User: The target is the bacterial cation tolerance protein CutA.

Target sequence: MENRPIIVFITAPSNEIGKKIATTLVEGKLAACVNILGPVSSIYAWEGKICDDEEVLLIAKSRSGLFENQLIPAVKAIHPYEIPEIIALPVAMGLNSYLDWVLRETETDITGSPGE

Starting antibody Fv, with its heavy (HC) and light (LC) chains each numbered sequentially: VH: EVQLVESGGGLVQPGGSLRLSCAASGFNLGDYIMNWVRQAPGKGLEWVGEIIDVAGFTTTHYAESVKGRFTISRDDSKNSLYLQMNSLKTEDTAVYYCARQVEITNSRGLKHFYFDPWGQGTTVTVSS VL: DIVMTQTPLSLSVTPGQPASISCKSSQSLTAYRGDIVLNWVLQKPGQSPQRLIYEGSNRFSGVPDRFSGSGSGTDFTLKISRVEAEDVGVYYCMQMDYLVTFGQGTKLEIK

Co-folded model of the target and the binder:
């Protein structure tokens, strides 16, 4: 199992929902830190129309081992979208002390239980 | 039949502690966000907090008025929700309800939440 | 926090007459793709709260068609076209977009 730092992008419909998601992830040690950026314009096609919604973008710092079975379900449980944007990129390089901090803040025991 | 039954209410002195229970039947409590809501005598409804259980991870959120004093937990083996209340104040006097958070996904791919069912409530009185 | 403000706080209605309850939110509850994230809840005397309206205007099963909800943005209204004795109780608007907050409640009584 590869357990490396990742950046997770999550789009939320409001700053308030974004804060709830961010707080959930940080308190559960599913992310070390979450930046909330906004407002952003989300432009997409839906039912033959171009939509332009005002949203916020979350940038979460986490580890890859938590993504599929912990982070995604935690976000989906509280996210108002049936199919929310939850995507991740690996961190190719960074300040080592910062990346070490991300890994420490998202550390789980060998049994896979987060946030002990 | 989907049902919630609260218990554990009673009389307690200021500064004391009390633990409320909420027994669920007809559904698996761990599959839902669960909430506590209270109602002071003659007053309106006030949300107390929620517990979110996801695949071996649990997180909680609380109203500012109870943060640091109240703790929500659950026990899957008993299909039960708990509210541990510490450092109780007279303003905590209320009927306490548990409520299951349910979602409806509409045709536009949006989830809408509501409470169903609510329990019958259990009364907590904090007085000297 | 999203603050929900109801008016009036008390309403006394002659049976058969209409009733109207206003709810204002501190932030827009017209959310993603125009959806309304506001619910109405009824607490009858001596009972637990019960669901009434979701998405601002949709009645739950078993709710009479004399109940209607409307509004958008920050302004919402619950109407009862002809009040009946069984409609007595306290009506709350609520939002579940960010945490959960309730309006103060509107007590409906029969004259």
């Amino acid at each position: 199992m590869e357990n490396r730092p990742i950046i997770v992008f999550i789009t939320a419909p409001s700053n308030e929902i974004g804060k709830k998601i961010a707080t959930t992830l940080v308190e559960g040690k599913l992310a070390a830190c979450v930046n909330i950026l906004g407002p952003v314009s989300s432009i997409y096609a839906w039912e033959g129309k171009i939509c332009d919604d005002e949203e916020v973008l979350l940038i979460a710092k986490s580890r890859s081992g938590l993504f599929e079975n912990q982070l995604i379900p935690a976000v989906k449980a509280i996210h108002p979208y049936e199919i929310p944007e939850i995507i991740a990129l690996p961190v190719a390089m960074g300040l080592n002390s910062y990346l070490d901090w991300v890994l420490r803040e998202t550390e789980t025991d060998i049994t896979g239980s987060p946030g002990e | 039949e989907v049902q919630l039954v609260e218990s554990g209410g009673g009389l307690v002195q200021p500064g004391g502690s009390l633990r409320l229970s909420c027994a669920a039947s007809g559904f698996n409590l761990g599959d839902y966000i669960m909430n506590w809501v209270r109602q002071a005598p003659g007053k309106g409804l006030e949300w107390v907090g929620e517990i979110i259980d996801v695949a071996g991870f649990t997180t909680t959120h609380y109203a500012e008025s109870v943060k640091g004093r109240f703790t929500i937990s659950r026990d899957d083996s008993k299909n039960s929700l708990y509210l541990q209340m510490n450092s109780l104040k007279t303003e905590d006097t209320a009927v306490y309800y548990c409520a299951r958070q349910v979602e409806i996904t509409n045709s536009r791919g949006l989830k809408h939440f509501y409470f169903d069912p609510w329990g019958q409530g259990t009364t907590v009185t904090v007085s000297s | 926090d999203i603050v929900m403000t109801q008016t009036p706080l008390s309403l006394s209605v002659t049976p058969g007459q209409p009733a109207s309850i206003s709810c204002k939110s501190s932030q827009s509850l017209t959310a993603y793709r125009g959806d309304i994230v506001l619910n109405w809840v009824l607490q009858k005397p001596g009972q637990s709260p019960q669901r009434l309206i979701y998405e601002g205007s949709n009645r739950f099963s078993g709710v009479p068609d004399r109940f209607s909800g409307s509004g958008s943005g920050t302004d919402f209204t619950l109407k009862i076209s002809r009040v009946e004795a069984e409609d007595v109780g306290v009506y709350y608007c609520m939002q579940m977009d960010y945490l959960v907050t309730f309006g103060q409640g509107t007590k409906l009584e029969i004259k």

Expert: All structures and binding effects here are computed predictions, not experimental measurements.

User: Is the HC I52V candidate predicted to bind worse than the starting design?

Expert: Yes, worse. HC Ile52, in CDR-H2, rests against target Ile78. Valine is one carbon shorter and may not reach that hydrophobic partner, but the candidate has no reliable bound structure to confirm this. The starting design remains the running best.

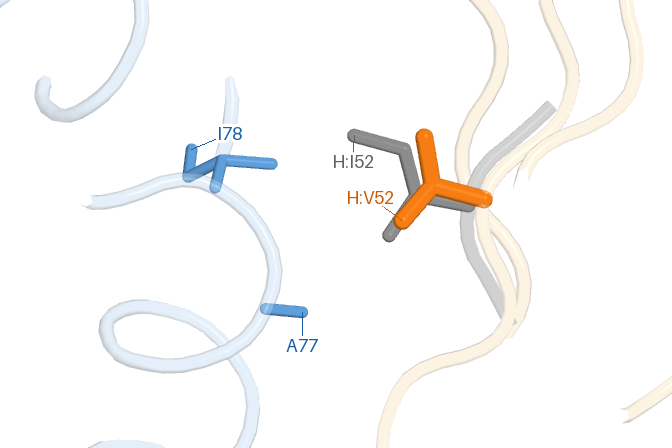
HC I52V beside target Ala77 and Ile78, with the old side chain gray, the new one orange and target residues blue. Here and below, any dashes link polar atoms that lie close in one sampled model; the text follows the consensus of the predictions, so the two can differ.

User: How does HC E50W+F57Y+L110M fare against the running best?

Expert: It is predicted to fare worse. In CDR-H2, HC Glu50 forms a salt bridge with target Lys20, and HC Phe57 lies against target Gly28 and Leu30. In CDR-H3, HC Leu110 meets target Tyr81. Tryptophan cannot keep the salt bridge, but the new contacts are uncertain and no mutation can be blamed alone.

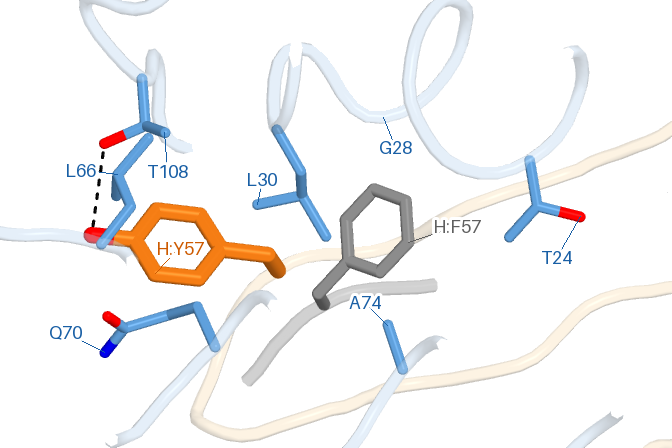
HC F57Y near target Thr24, Gly28, Leu30 and Gln70.

User: Stronger or weaker: which describes the predicted binding of HC F113Y + LC Y32L+Y98K?

Expert: Weaker. HC Phe113 in CDR-H3 only grazes target Ala77. LC Tyr32 in CDR-L1 contacts target Asp53 and Tyr81, while LC Tyr98 in CDR-L3 lies along target Glu16 and Lys20. Losing both LC rings may cost packing, though the complex is too uncertain to show it.

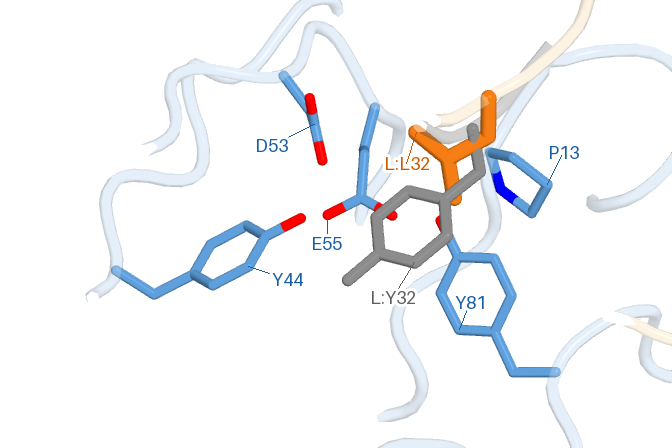
LC Y32L among target Pro13, Tyr44, Asp53, Glu55 and Tyr81.

User: Is HC F57V + LC D35L expected to bind worse than the running best?

Expert: No, it is expected to bind better, and becomes the running best. HC Val57 keeps phenylalanine's contacts with target Gly28 and Leu30 and adds Gln70, while nearby HC Thr59 gains target Glu27. A compact hydrophobic group may suit this patch. LC position 35, in CDR-L1, has no consistent target contact before or after, but removing its charge could also contribute.

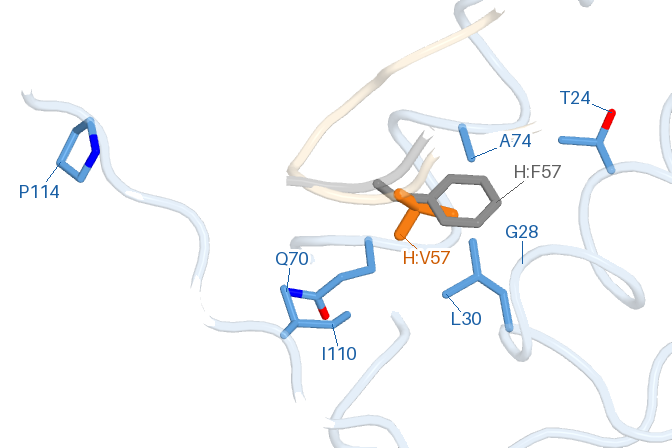
HC F57V near target Gly28, Leu30 and Gln70.

User: How does HC V54N compare with the running best?

Expert: Its predicted binding is worse. HC Val54, in CDR-H2, covers Pro73, Ala74 and Ala77 on a target helix. Asparagine loses the contact with target Ala77, and its polar amide is probably a poorer match for this nonpolar surface.

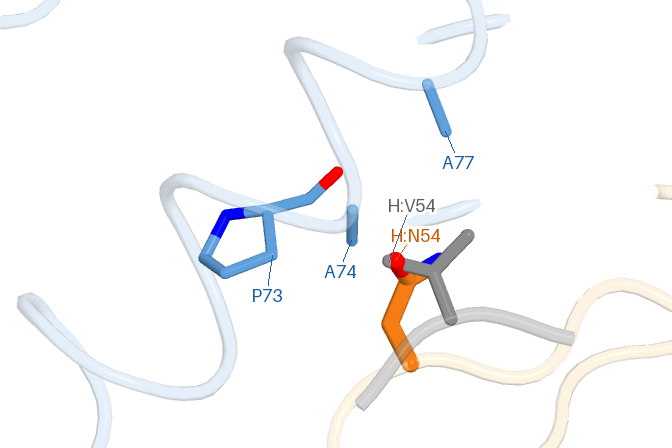
HC V54N facing target Pro73, Ala74 and Ala77.

User: Pick the word for the modelled binding of HC V57L+T59N+G109H: stronger or weaker?

Expert: Weaker. HC Val57 sits against target Gly28, Leu30 and Gln70, and its CDR-H2 neighbour Thr59 against target Thr24 and Glu27. HC Gly109, in CDR-H3, shares a backbone hydrogen bond with target Glu82, a geometry that histidine might disturb. With no dependable model of this complex, the cause stays open.

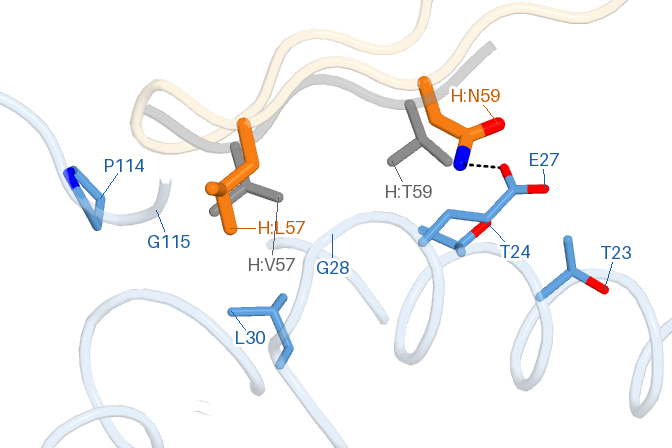
HC V57L+T59N near target Thr24, Glu27, Gly28 and Leu30.

User: Is LC Y32A predicted to bind worse than the running best?

Expert: No, the prediction is far better, making it the new running best. Before the mutation, LC Tyr32 leans on target Pro13. Alanine keeps that contact, adds target Glu55 and forms a backbone-to-backbone hydrogen bond with Pro13. LC Ala31 and Leu35 also settle against this proline, and LC Asp97 hydrogen-bonds to target Ser14, although LC Arg33 loses target Tyr44. Removing the bulky ring seems to let CDR-L1 sit closer.

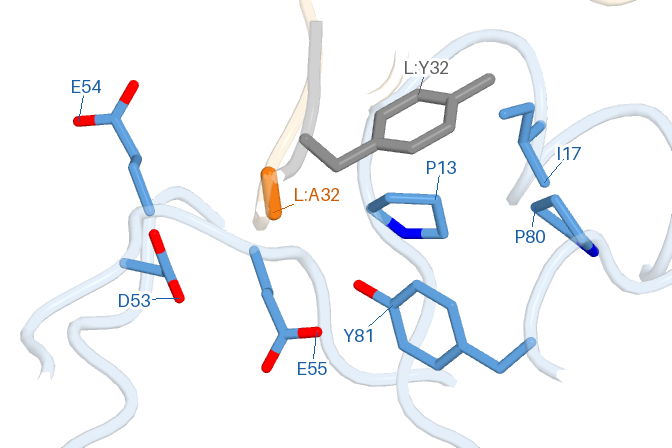
LC Y32A near target Pro13, Asp53, Glu55 and Tyr81.

User: How does HC A55W+T105H + LC A31M fare against the running best?

Expert: It is computed to fare worse. HC Trp55 in CDR-H2 touches target Pro73, as alanine does. HC His105 in CDR-H3 keeps threonine's contact with target Glu82 and adds a hydrogen bond. LC Met31 in CDR-L1 retains target Pro13 and reaches Ser14. These contacts do not explain the decline.

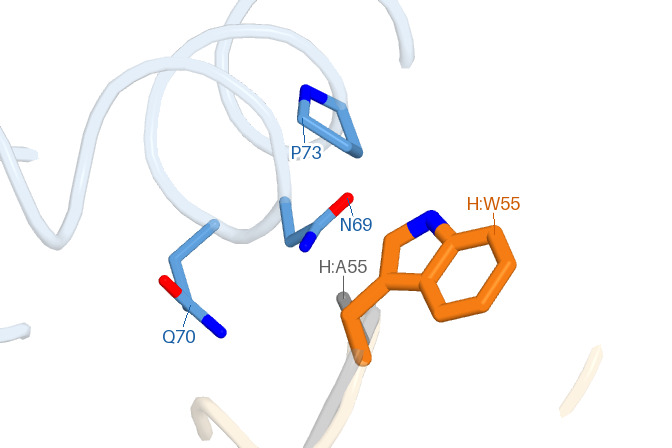
HC A55W beside target Asn69, Gln70 and Pro73.

User: Is predicted binding stronger or weaker with HC V57I?

Expert: Neither; it is predicted to be about equal, so HC Val57 stays. Both side chains contact target Gly28, Leu30, Gln70 and Ile110. Both are hydrophobic and branch at the beta carbon, which may explain why they are interchangeable here.

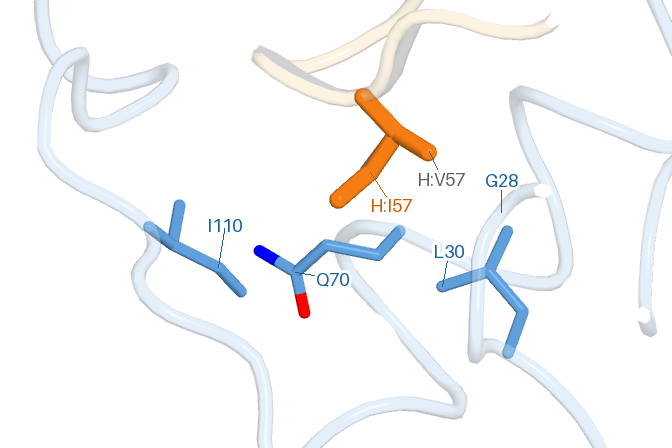
HC V57I among target Gly28, Leu30, Gln70 and Ile110.

User: Is HC T105R + LC A32M expected to bind worse than the running best?

Expert: Yes, far worse. HC Arg105 adds a salt bridge to the existing contact with target Glu82. LC Met32, however, moves from target Pro13 and Glu55 to Asp53 and Glu54, giving up the backbone hydrogen bond. That loss is a plausible cause, though the two mutations are not separated.

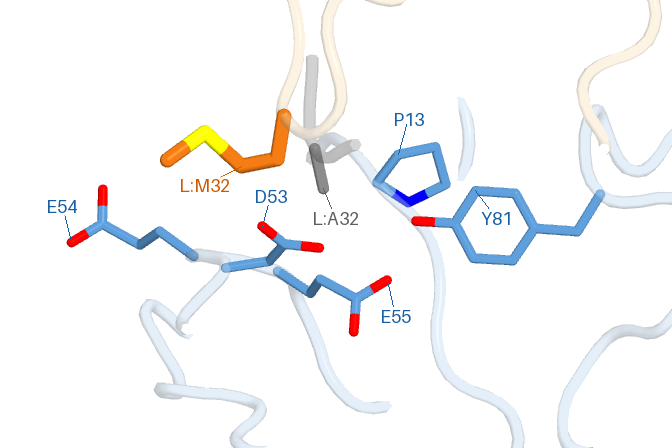
LC A32M near target Pro13, Asp53, Glu54 and Glu55.

User: Briefly, how does HC S107I compare with the running best?

Expert: It fares about equally in the predictions and is not kept. Neither serine nor isoleucine at this CDR-H3 position makes lasting contact with the target, which probably explains the indifference.

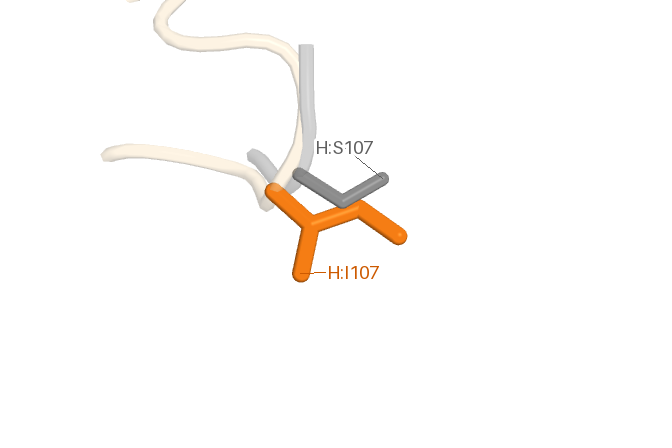
HC S107I, with no target residue close enough to be drawn.

User: Which word fits the modelled binding of HC V57E + LC L35F: stronger or weaker?

Expert: Weaker, by a large margin. HC Glu57 keeps target Leu30 and Gln70 but loses Gly28 and Ile110. LC Phe35 keeps target Pro80 but trades Pro13 for Ile17. A charge beside a hydrophobic patch could be costly, as could a looser fit around target Pro13.

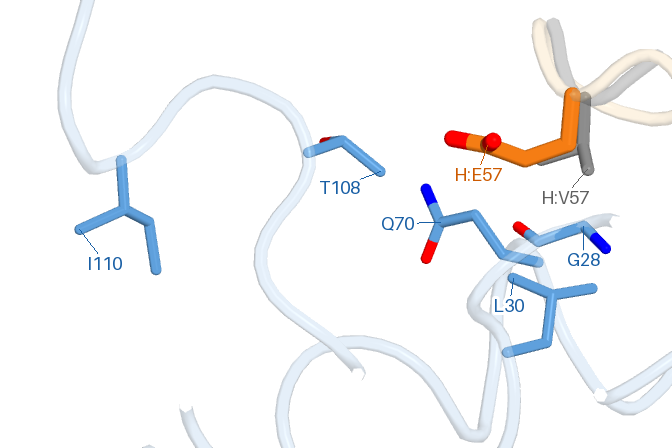
HC V57E near target Gly28, Leu30, Gln70 and Ile110.

User: Is LC A32R predicted to bind worse than the running best?

Expert: Yes, worse. Arginine forms salt bridges with target Asp53 and Glu55 and hydrogen bonds with target Tyr44 and Tyr81. Yet alanine's backbone bond to target Pro13 disappears, and LC Ala31 and Leu35 lose that proline too. A snug loop appears to be worth more than the added polar contacts.

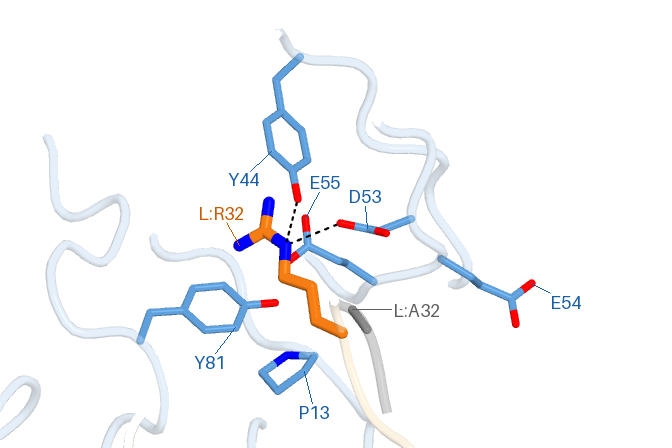
LC A32R among target Pro13, Tyr44, Asp53, Glu55 and Tyr81.

User: How does HC V102S + LC D97S+Y98R fare against the running best?

Expert: It is predicted to fare better and becomes the running best. In CDR-L3, LC Arg98 keeps tyrosine's packing against target Glu16, Lys19 and Lys20, exchanging a hydrogen bond to target Thr23 for a salt bridge with Glu16. LC Ser97 only brushes the target, losing aspartate's hydrogen bonds to target Ser14 and the Ile17 backbone. HC position 102, in CDR-H3, has no consistent contact either way. Elsewhere, HC Ile52 regains target Ile78, and framework residue HC His61 hydrogen-bonds to target Glu27. The salt bridge may help, but the gain belongs to the combination.

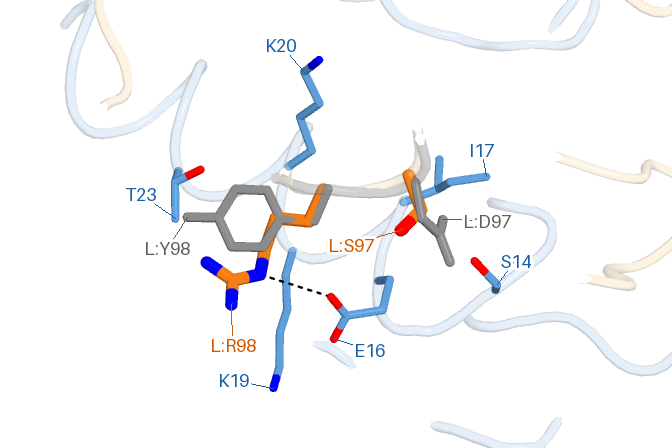
LC D97S+Y98R near target Ser14, Glu16, Ile17, Lys19, Lys20 and Thr23.

User: Which candidate is best overall?

Expert: The one carrying HC F57V+V102S + LC Y32A+D35L+D97S+Y98R. It is predicted to bind far better than the start, with a confidently modelled interface.

Its sequence: VH: EVQLVESGGGLVQPGGSLRLSCAASGFNLGDYIMNWVRQAPGKGLEWVGEIIDVAGVTTTHYAESVKGRFTISRDDSKNSLYLQMNSLKTEDTAVYYCARQSEITNSRGLKHFYFDPWGQGTTVTVSS VL: DIVMTQTPLSLSVTPGQPASISCKSSQSLTAARGLIVLNWVLQKPGQSPQRLIYEGSNRFSGVPDRFSGSGSGTDFTLKISRVEAEDVGVYYCMQMSRLVTFGQGTKLEIK

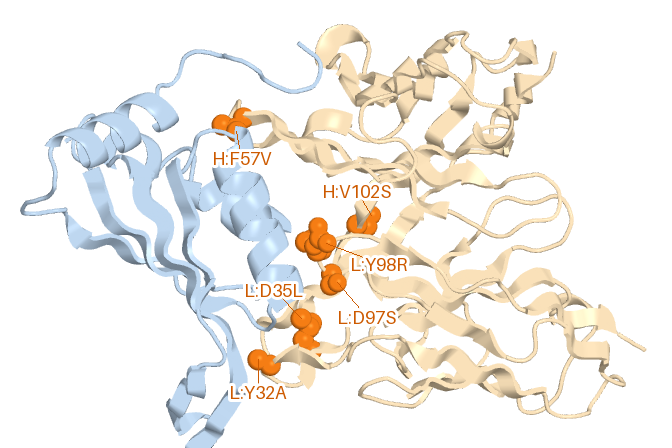
The whole final complex, with the target pale blue, the binder pale orange and side chains that differ from the start as orange spheres.

User: What does this target want from a binder?

Expert: The predictions most clearly favor a small residue at LC 32, where alanine's backbone bonds to target Pro13 while LC Ala31 and Leu35 pack around it. In CDR-H2, they favor branched hydrophobic side chains: isoleucine at HC 52 against target Ile78, valine at HC 54 against target Pro73 and Ala74, and valine or isoleucine at HC 57 against target Leu30.

The best model also pairs HC Glu50 with target Lys20 and LC Arg98 with target Glu16. HC Gly109, Leu110 and Lys111 hold the target's Pro80 to Glu82 loop through backbone hydrogen bonds and packing. No candidate isolates these contributions.

The predictions argue against bulk at LC 32, shortening HC Ile52 and a polar amide at HC 54. Less certainly, they disfavor a negative charge at HC 57. Extra salt bridges appear to be a poor trade if they pull CDR-L1 away from target Pro13.